Biochemist: The target is a glutaredoxin family protein from Bacillaceae, possibly a single domain of it, and the binder is an antibody Fv.

Target: MNYSVTVYINPNCGPCKELKKWLNEKEISFTEKDIVNDEKAYEEFKEANQIFTPFTVIQKEGKKHN

Starting Fv: VH: QVQLVQSGAEVKKPGSSVKVSCKASGGSFSSDSFLISWVRQAPGQGLEWMGGINLLLGRLNYAQKFQGRVTITADESTSTAYMELSSLRSEDTAVYYCARLGSPFEHTVWGQGTTVTVSS VL: DIQMTQSPSSVSTSVGDRVTITCRASQDVNNRLAWYQQKPGKAPKLLIYDASNLKSGVPSRFSGSGSGTDFTLTISTLQPEDFATYYCQQLGIAPITFGGGTKVDIK

Predicted starting complex, target first:
């Protein structure tokens, strides 16, 4: 099964750093979206009604999971 | 550990405004991602989230019920957040709490509460 | 907004009893679910974060379980200091919302 993993983060988020560390240890590829420095990433985060980073989206080719 | 210390009790008339402060004591608002939230509790009632400010992002969230009447600000240099509620009504009589919520959630801290009484 | 339906609204019980409180979210809250204890005149006190994690310093008789939309707080052997009101809170989806509370009273 091929999945894409996207992680919305902010640069000073301790739990974001822990999640990225865990994903790397599990050898899971992911796309990082910085909601502080990328306005489009923030708009996506807000449209998903999210409050806190990290926010992980797991998509099976053409589908979206949290 | 960080403590949140709120300003003192207020007695207000209908139609006026109140501004409650919330100061971090024993530290600053931290470099971690937190939401400084305001939650109220009317006498004998449950907890109601009013809104919050993410200090790292400088972004505000307001509960729709309070949109237009509540203003949340923060001064990072003094580690103090403020909540101002305008056009007060008798049903705004409540204890107002500030809380530091967020990632990591283990570090959640609540202020002692500020009683606001709205009466003529 | 996500409604948090908390039950029961109150329970009369005795020291030593097992107490179970449930909270149901109207949609998935990404396990960002907290439990609080509140005593009269005091601020809420965090017991459980992320559905099942016990906050440091909270007695082990408190536990949280559940995922998705259904969550449970359990007090395994109620102590005299546990008579209080308990609230769930979801922090996964804006706006942040609370359950209606459960008052745990002495029988």
């Amino acid at each position: 099964m091929n999945y894409s993993v996207t992680v919305y983060i902010n640069p000073n988020c301790g739990p974001c750093k822990e999640l990225k560390k865990w994903l790397n240890e599990k050898e899971i590829s992911f796309t990082e979206k910085d909601i502080v420095n990328d306005e489009k990433a923030y708009e996506e985060f807000k449209e998903a009604n999210q409050i806190f980073t990290p926010f992980t989206v797991i998509q099976k080719e053409g589908k979206k999971h949290n | 550990q960080v403590q949140l210390v709120q300003s003192g009790a207020e007695v207000k008339k209908p139609g006026s405004s109140v501004k409650v402060s919330c100061k971090a004591s024993g530290g600053s608002f931290s470099s971690d991602s937190f939401l400084i939230s305001w939650v109220r509790q009317a006498p004998g009632q449950g907890l109601e989230w009013m809104g919050g400010i993410n200090l790292l992002l400088g972004r505000l969230n307001y509960a729709q019920k309070f949109q237009g009447r509540v203003t949340i600000t923060a001064d990072e240099s003094t580690s103090t957040a403020y909540m101002e509620l305008s056009s007060l009504r008798s049903e705004d009589t409540a204890v107002y709490y500030c809380a530091r919520l967020g990632s990591p959630f283990e570090h959640t801290v609540w202020g002692q509460g500020t009683t606001v009484t709205v009466s003529s | 907004d996500i409604q948090m339906t908390q039950s029961p609204s109150s329970v009369s019980t005795s020291v030593g009893d097992r107490v179970t409180i449930t909270c149901r979210a109207s949609q998935d809250v990404n396990n960002r679910l907290a439990w609080y204890q509140q005593k009269p005149g005091k601020a809420p006190k965090l017991l459980i974060y992320d559905a099942s994690n016990l906050k440091s310093g909270v007695p082990s008789r408190f536990s949280g379980s559940g995922s998705g939309t259904d969550f449970t707080l359990t007090i395994s052997t109620l102590q005299p200091e546990d008579f209080a009101t308990y609230y769930c809170q979801q922090l996964g989806i804006a706006p942040i919302t609370f359950g209606g509370g459960t008052k745990v009273d002495i029988k």

Where is the site?

Structural biologist: Mostly on target loops, including the stretch from Asn49 to Pro54, and on neighboring helices. Antibody residues carry H: or L: and are numbered sequentially along each chain; target residues have no prefix. All structures and binding outcomes here are computed, not measured.

Biochemist: The first design has tyrosine in place of L:Ala94, in CDR-L3. What happens?

Structural biologist: The mutation is computed to be favorable. Alanine lies against Ile51 and makes a backbone-to-backbone hydrogen bond with Asn49. Tyrosine stays against Ile51, while its backbone now bonds to the Asn49 side chain. Elsewhere, H:Arg59 leaves Glu39 and Tyr42 for Lys46 and the Gln50 backbone. The larger ring may seat the loops differently. This becomes the parent sequence, the best so far, on which we build and against which we compare.

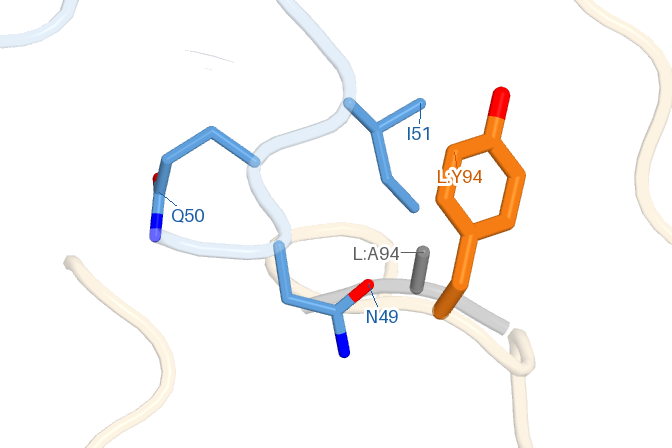
Tyrosine in place of L:Ala94 near Asn49, Gln50 and Ile51, with the old side chain gray, the new one orange and target residues blue. These views use one predicted model apiece and draw its polar contacts as dashes; a bond that most other predictions lack is treated as absent in the text.

Biochemist: What about methionine in place of L:Arg32, in CDR-L1, with valine in place of L:Tyr94?

Structural biologist: That pair is computed to be strongly unfavorable. No reliable binding geometry emerges, so there are no new contacts to read. Methionine cannot replace arginine's hydrogen bond to the Pro54 backbone, and valine offers Ile51 less surface, but either change could be responsible.

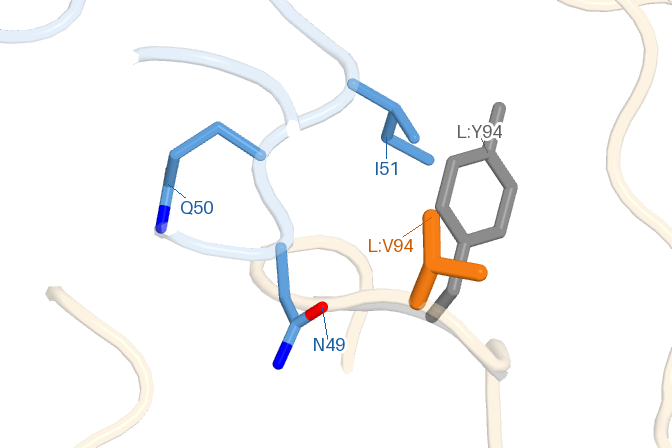
Valine in place of L:Tyr94, with Asn49, Gln50 and Ile51.

Biochemist: And tyrosine in place of H:Arg59, in CDR-H2, plus methionine in place of H:Leu101, in CDR-H3?

Structural biologist: Together they are computed to be unfavorable. Tyrosine still rests against Lys46 but lacks arginine's hydrogen bond to the Gln50 backbone. Position 101 only grazes Phe52 either way, so the missing bond is the likelier cause, though this design cannot separate them.

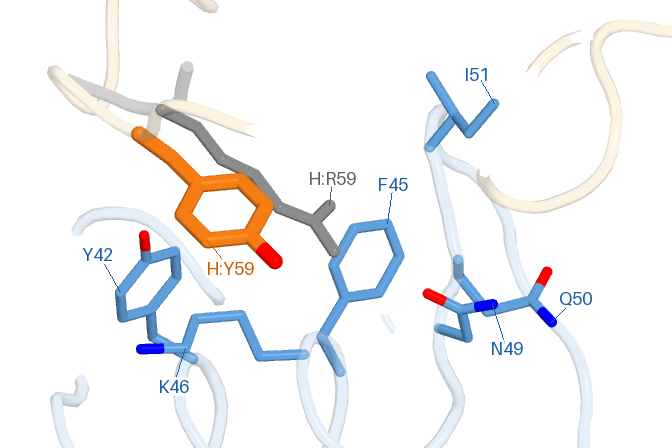
Tyrosine in place of H:Arg59, with target residues including Tyr42, Lys46 and Gln50.

Biochemist: How does leucine fare in place of L:Gly92, in CDR-L3?

Structural biologist: It is computed to be unfavorable. Both residues merely skim Asn49, Gln50 and Ile51, and H:Leu57 even gains contact with Val36, so the contacts don't explain it. Perhaps the loop needs glycine's conformational freedom.

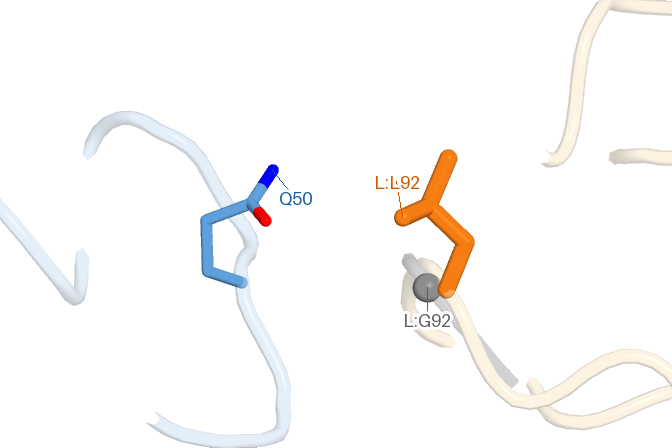
Leucine in place of L:Gly92, beside Gln50.

Biochemist: Suppose we have lysine in place of H:Ser33, in CDR-H1, and valines in place of L:Ile93 and L:Ile96, in CDR-L3?

Structural biologist: The combination is computed to be unfavorable. Serine's hydrogen bond to Asn10 goes, and lysine only brushes Phe52. L:Val93 still meets Asn49, but the shorter L:Val96 hardly reaches Ile51. H:Ser103 also loses its bond to the Thr53 backbone. A new backbone bond between L:Gly92 and Ile51 apparently fails to compensate.

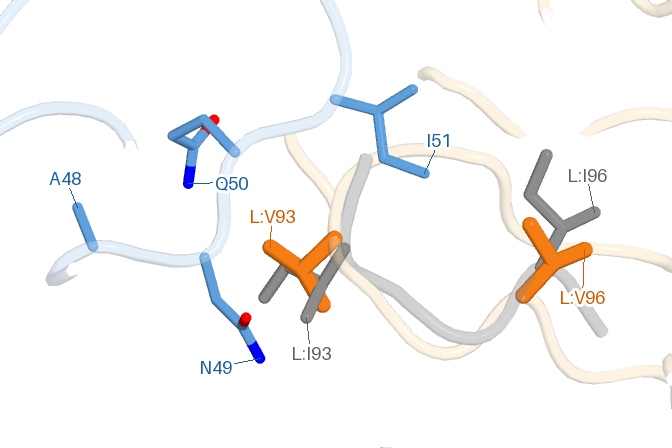
Valines in place of L:Ile93 and L:Ile96, with Ala48, Asn49, Gln50 and Ile51.

Biochemist: What does leucine in place of L:Arg32 do on its own?

Structural biologist: It is computed to be unfavorable by a wide margin. The bond to the Pro54 backbone disappears, and leucine makes only glancing contact with Phe52. H:Ser103 releases Thr53, and H:Arg59 swings back to Glu39 and Tyr42. Arginine's long, hydrogen-donating side chain probably holds the target loop in a way a hydrocarbon cannot.

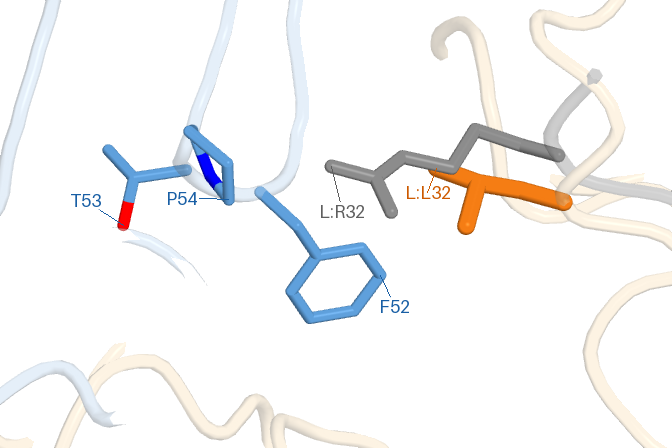
Leucine in place of L:Arg32, with Phe52, Thr53 and Pro54.

Biochemist: Take valine in place of H:Leu35, methionine in place of H:Leu57 and tryptophan in place of L:Ile93. What then?

Structural biologist: This design is computed to be strongly unfavorable, and its placement on the target is uncertain. In the parent sequence, H:Leu35 of CDR-H1 touches Phe52, H:Leu57 of CDR-H2 lies against Ile35 and Tyr42, and L:Ile93 meets Asn49. Reshaping them all may spoil the fit, but none can be singled out.

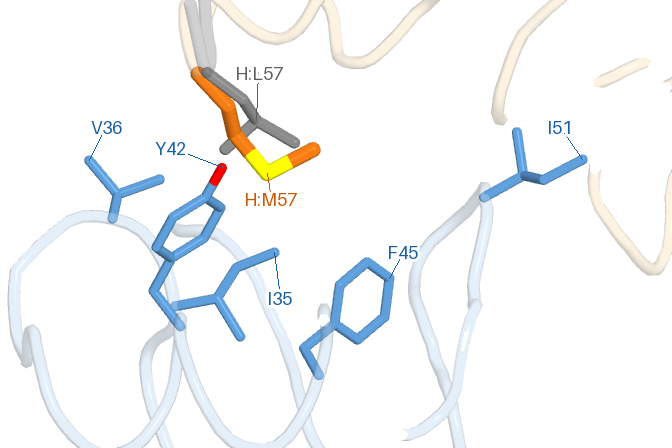
Methionine in place of H:Leu57, with Ile35, Val36, Tyr42, Phe45 and Ile51.

Biochemist: How about aspartate in place of H:Ser33 and lysine in place of L:Ile93?

Structural biologist: The pair is computed to be favorable and becomes the parent sequence. Where serine hydrogen-bonds to Asn10, aspartate rests against it and bonds to Thr53, a natural partner for a carboxylate. Lysine preserves the Asn49 contact, while H:Arg59 slips off Lys46. The Thr53 bond may explain the gain, though neither mutation is seen alone.

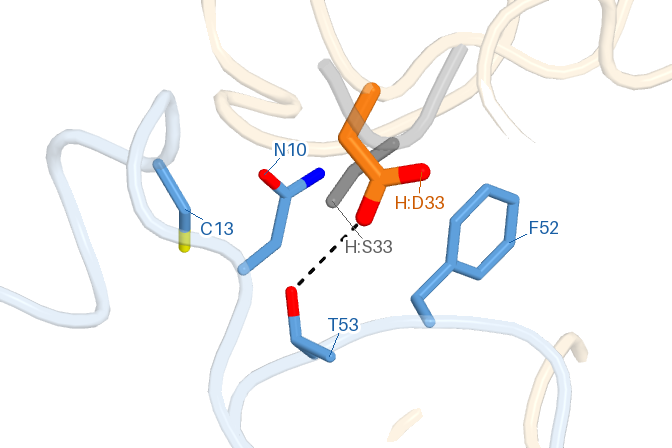
Aspartate in place of H:Ser33, with Asn10, Cys13, Phe52 and Thr53.

Biochemist: And proline in place of L:Gly92?

Structural biologist: Proline is computed to be highly unfavorable, leaving no trustworthy model of the complex. Glycine scarcely touches the target, so lost contacts are a poor explanation. Both leucine and proline restrict the backbone, proline much more so, which fits a need for flexibility here.

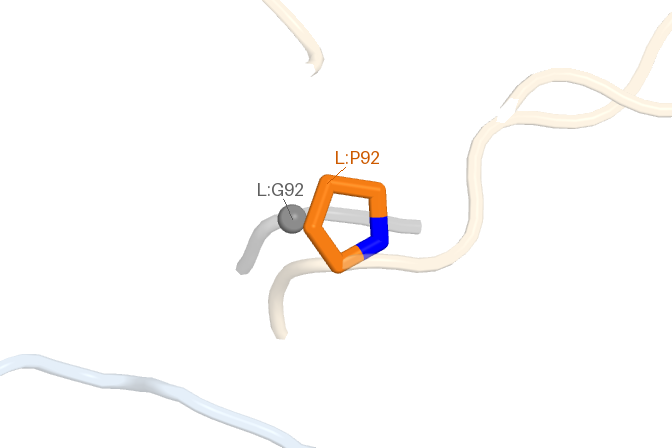
Proline in place of L:Gly92, with no target residue close enough to be drawn.

Biochemist: In CDR-H3, what comes of glutamate in place of H:Gly102, asparagine in place of H:Ser103 and tyrosine in place of H:Phe105?

Structural biologist: These mutations are computed to be favorable, and all carry into the parent sequence. Asparagine keeps serine's Pro15 contact and Thr53 backbone bond while also reaching Phe52. Glutamate, like glycine, only grazes Phe52, and tyrosine gives up phenylalanine's steady contact with it. H:Leu101 now closes against Phe52, H:Leu57 bonds to Tyr42 through its backbone, and H:Arg59 regains Lys46. The loop seems to fit better, with credit belonging to the set.

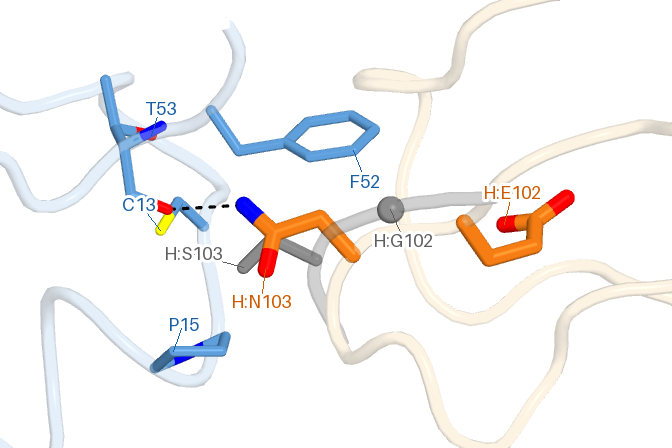
Asparagine in place of H:Ser103 and glutamate in place of H:Gly102, with Cys13, Pro15, Phe52 and Thr53.

Biochemist: What about isoleucine in place of H:Leu57, with leucines in place of L:Tyr94 and L:Ile96?

Structural biologist: They are computed to be strongly unfavorable, and no dependable arrangement is predicted. The original residues cover Ile35, Tyr42, Asn49 and Ile51. The replacements are all hydrophobic, so shape probably matters as well as greasiness, although the responsible position is unknown.

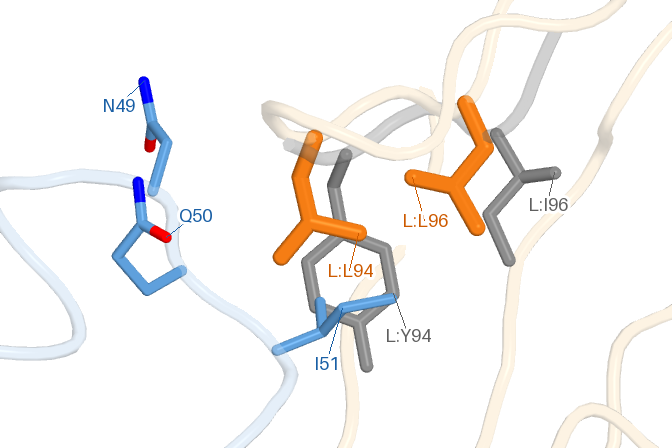
Leucines in place of L:Tyr94 and L:Ile96, with Asn49, Gln50 and Ile51.

Biochemist: And methionines in place of H:Arg59 and L:Arg32, with valine in place of L:Tyr94?

Structural biologist: The effect is computed to be large and unfavorable. H:Met59 abandons Lys46 and the Gln50 backbone for Tyr42 and Phe45. L:Met32 loses arginine's bonds to the Phe52 and Pro54 backbones, and L:Val94 keeps only the backbone-to-backbone bond with Asn49. Methionine has arginine's flexibility without its hydrogen donors, which plausibly contributes.

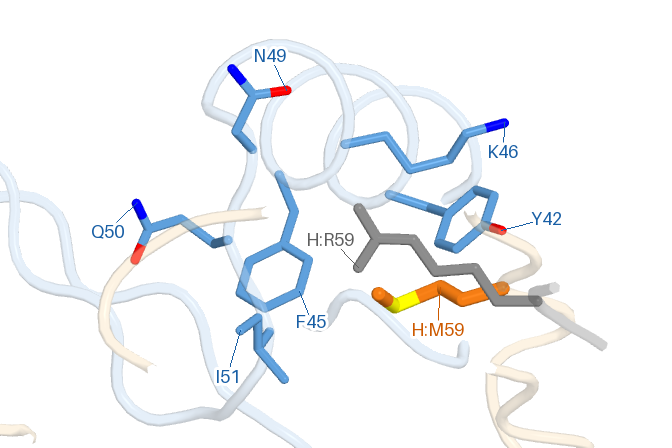
Methionine in place of H:Arg59, with target residues including Tyr42, Phe45, Lys46 and Gln50.

Biochemist: What if the only mutation is valine in place of L:Tyr94?

Structural biologist: Alone, it is computed to be unfavorable. Valine retains the Ile51 contact and the backbone-to-backbone bond with Asn49, but its backbone no longer bonds to the Asn49 side chain. That resembles the starting alanine, suggesting that tyrosine helps indirectly by positioning the backbone.

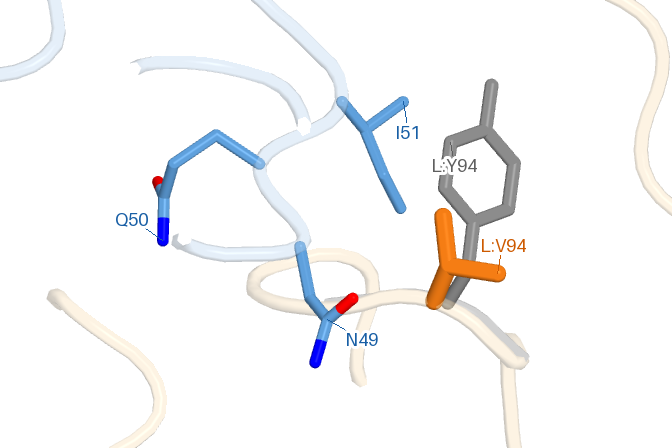
Valine in place of L:Tyr94, beside Asn49, Gln50 and Ile51.

Biochemist: How do lysine in place of H:Arg59 and arginine in place of H:Glu102 fare?

Structural biologist: That design is computed to be very unfavorable. Lysine moves to Tyr42, giving up Lys46 and the Gln50 bond, while position 102 remains marginal to Phe52. H:Leu101 loses its hold on Phe52, and L:Arg32 its bond to that residue's backbone. Positive charge alone seems insufficient at 59, though the charge reversal at 102 may share the blame.

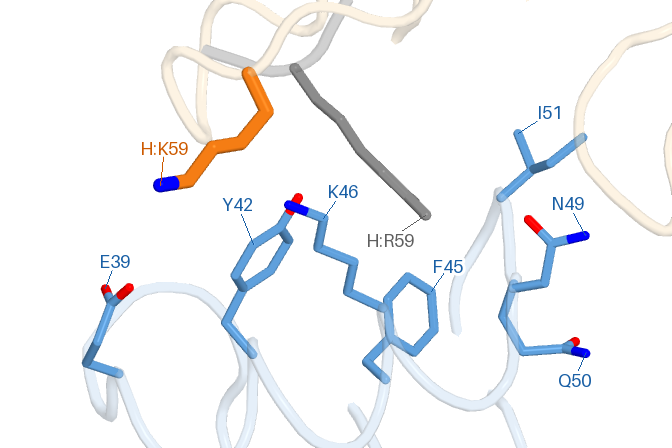
Lysine in place of H:Arg59, with target residues including Glu39, Tyr42, Lys46 and Gln50.

Biochemist: And serine in place of H:Leu56, in CDR-H2, with glutamate in place of H:Asn103?

Structural biologist: Those mutations are computed to be unfavorable. Serine loses leucine's faint contact with Asn10 and Val36. Glutamate still lies against Pro15 and Phe52 but lacks the Thr53 backbone bond, and H:Leu101 loosens from Phe52. Serine and asparagine at 103 can both donate a hydrogen bond, whereas a carboxylate cannot, which may account for the decline.

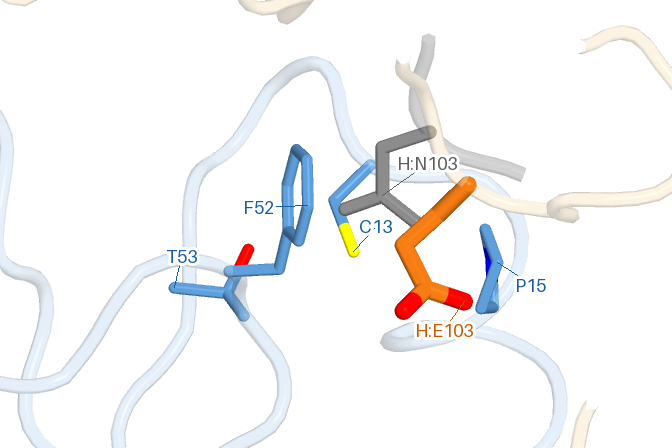
Glutamate in place of H:Asn103, with Cys13, Pro15, Phe52 and Thr53.

Biochemist: Which design is best overall?

Structural biologist: The one carrying H:Asp33, H:Glu102, H:Asn103, H:Tyr105, L:Lys93 and L:Tyr94. It is computed to be far more favorable than the start, with moderate confidence in its interface.

Final Fv: VH: QVQLVQSGAEVKKPGSSVKVSCKASGGSFSSDDFLISWVRQAPGQGLEWMGGINLLLGRLNYAQKFQGRVTITADESTSTAYMELSSLRSEDTAVYYCARLENPYEHTVWGQGTTVTVSS VL: DIQMTQSPSSVSTSVGDRVTITCRASQDVNNRLAWYQQKPGKAPKLLIYDASNLKSGVPSRFSGSGSGTDFTLTISTLQPEDFATYYCQQLGKYPITFGGGTKVDIK

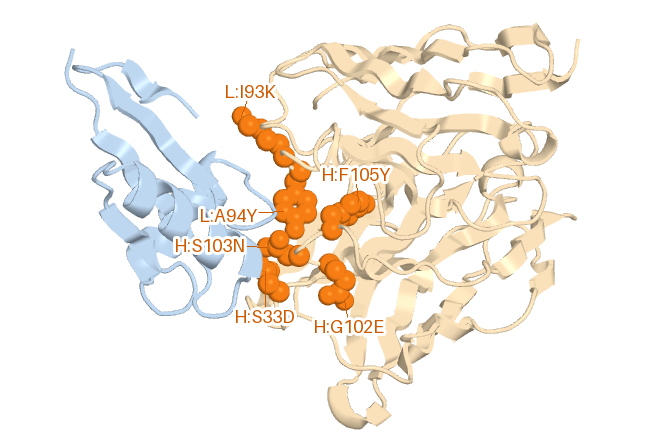
The final complex, with the target pale blue, the binder pale orange and side chains that differ from the start as orange spheres.

Biochemist: So what does this target want from a binder?

Structural biologist: The predictions favor hydrogen bonds along the Asn49 to Pro54 loop, supported by well-fitted nonpolar contacts. L:Arg32 bonds to the Phe52 and Pro54 backbones and H:Arg59 to that of Gln50, while H:Asn103 and H:Asp33 engage Thr53. H:Leu35, H:Leu101 and L:Leu91 surround Phe52, L:Tyr94 and L:Ile96 cover Ile51, H:Leu57 meets Ile35 and Tyr42, and H:Pro104 meets Pro15.

The clearest preferences, from single mutations, are arginine at L:32, tyrosine over smaller residues at L:94 and glycine at L:92. Less directly, the predictions argue against replacing H:Arg59, putting an acid at H:103, or reshaping several hydrophobic contacts at once.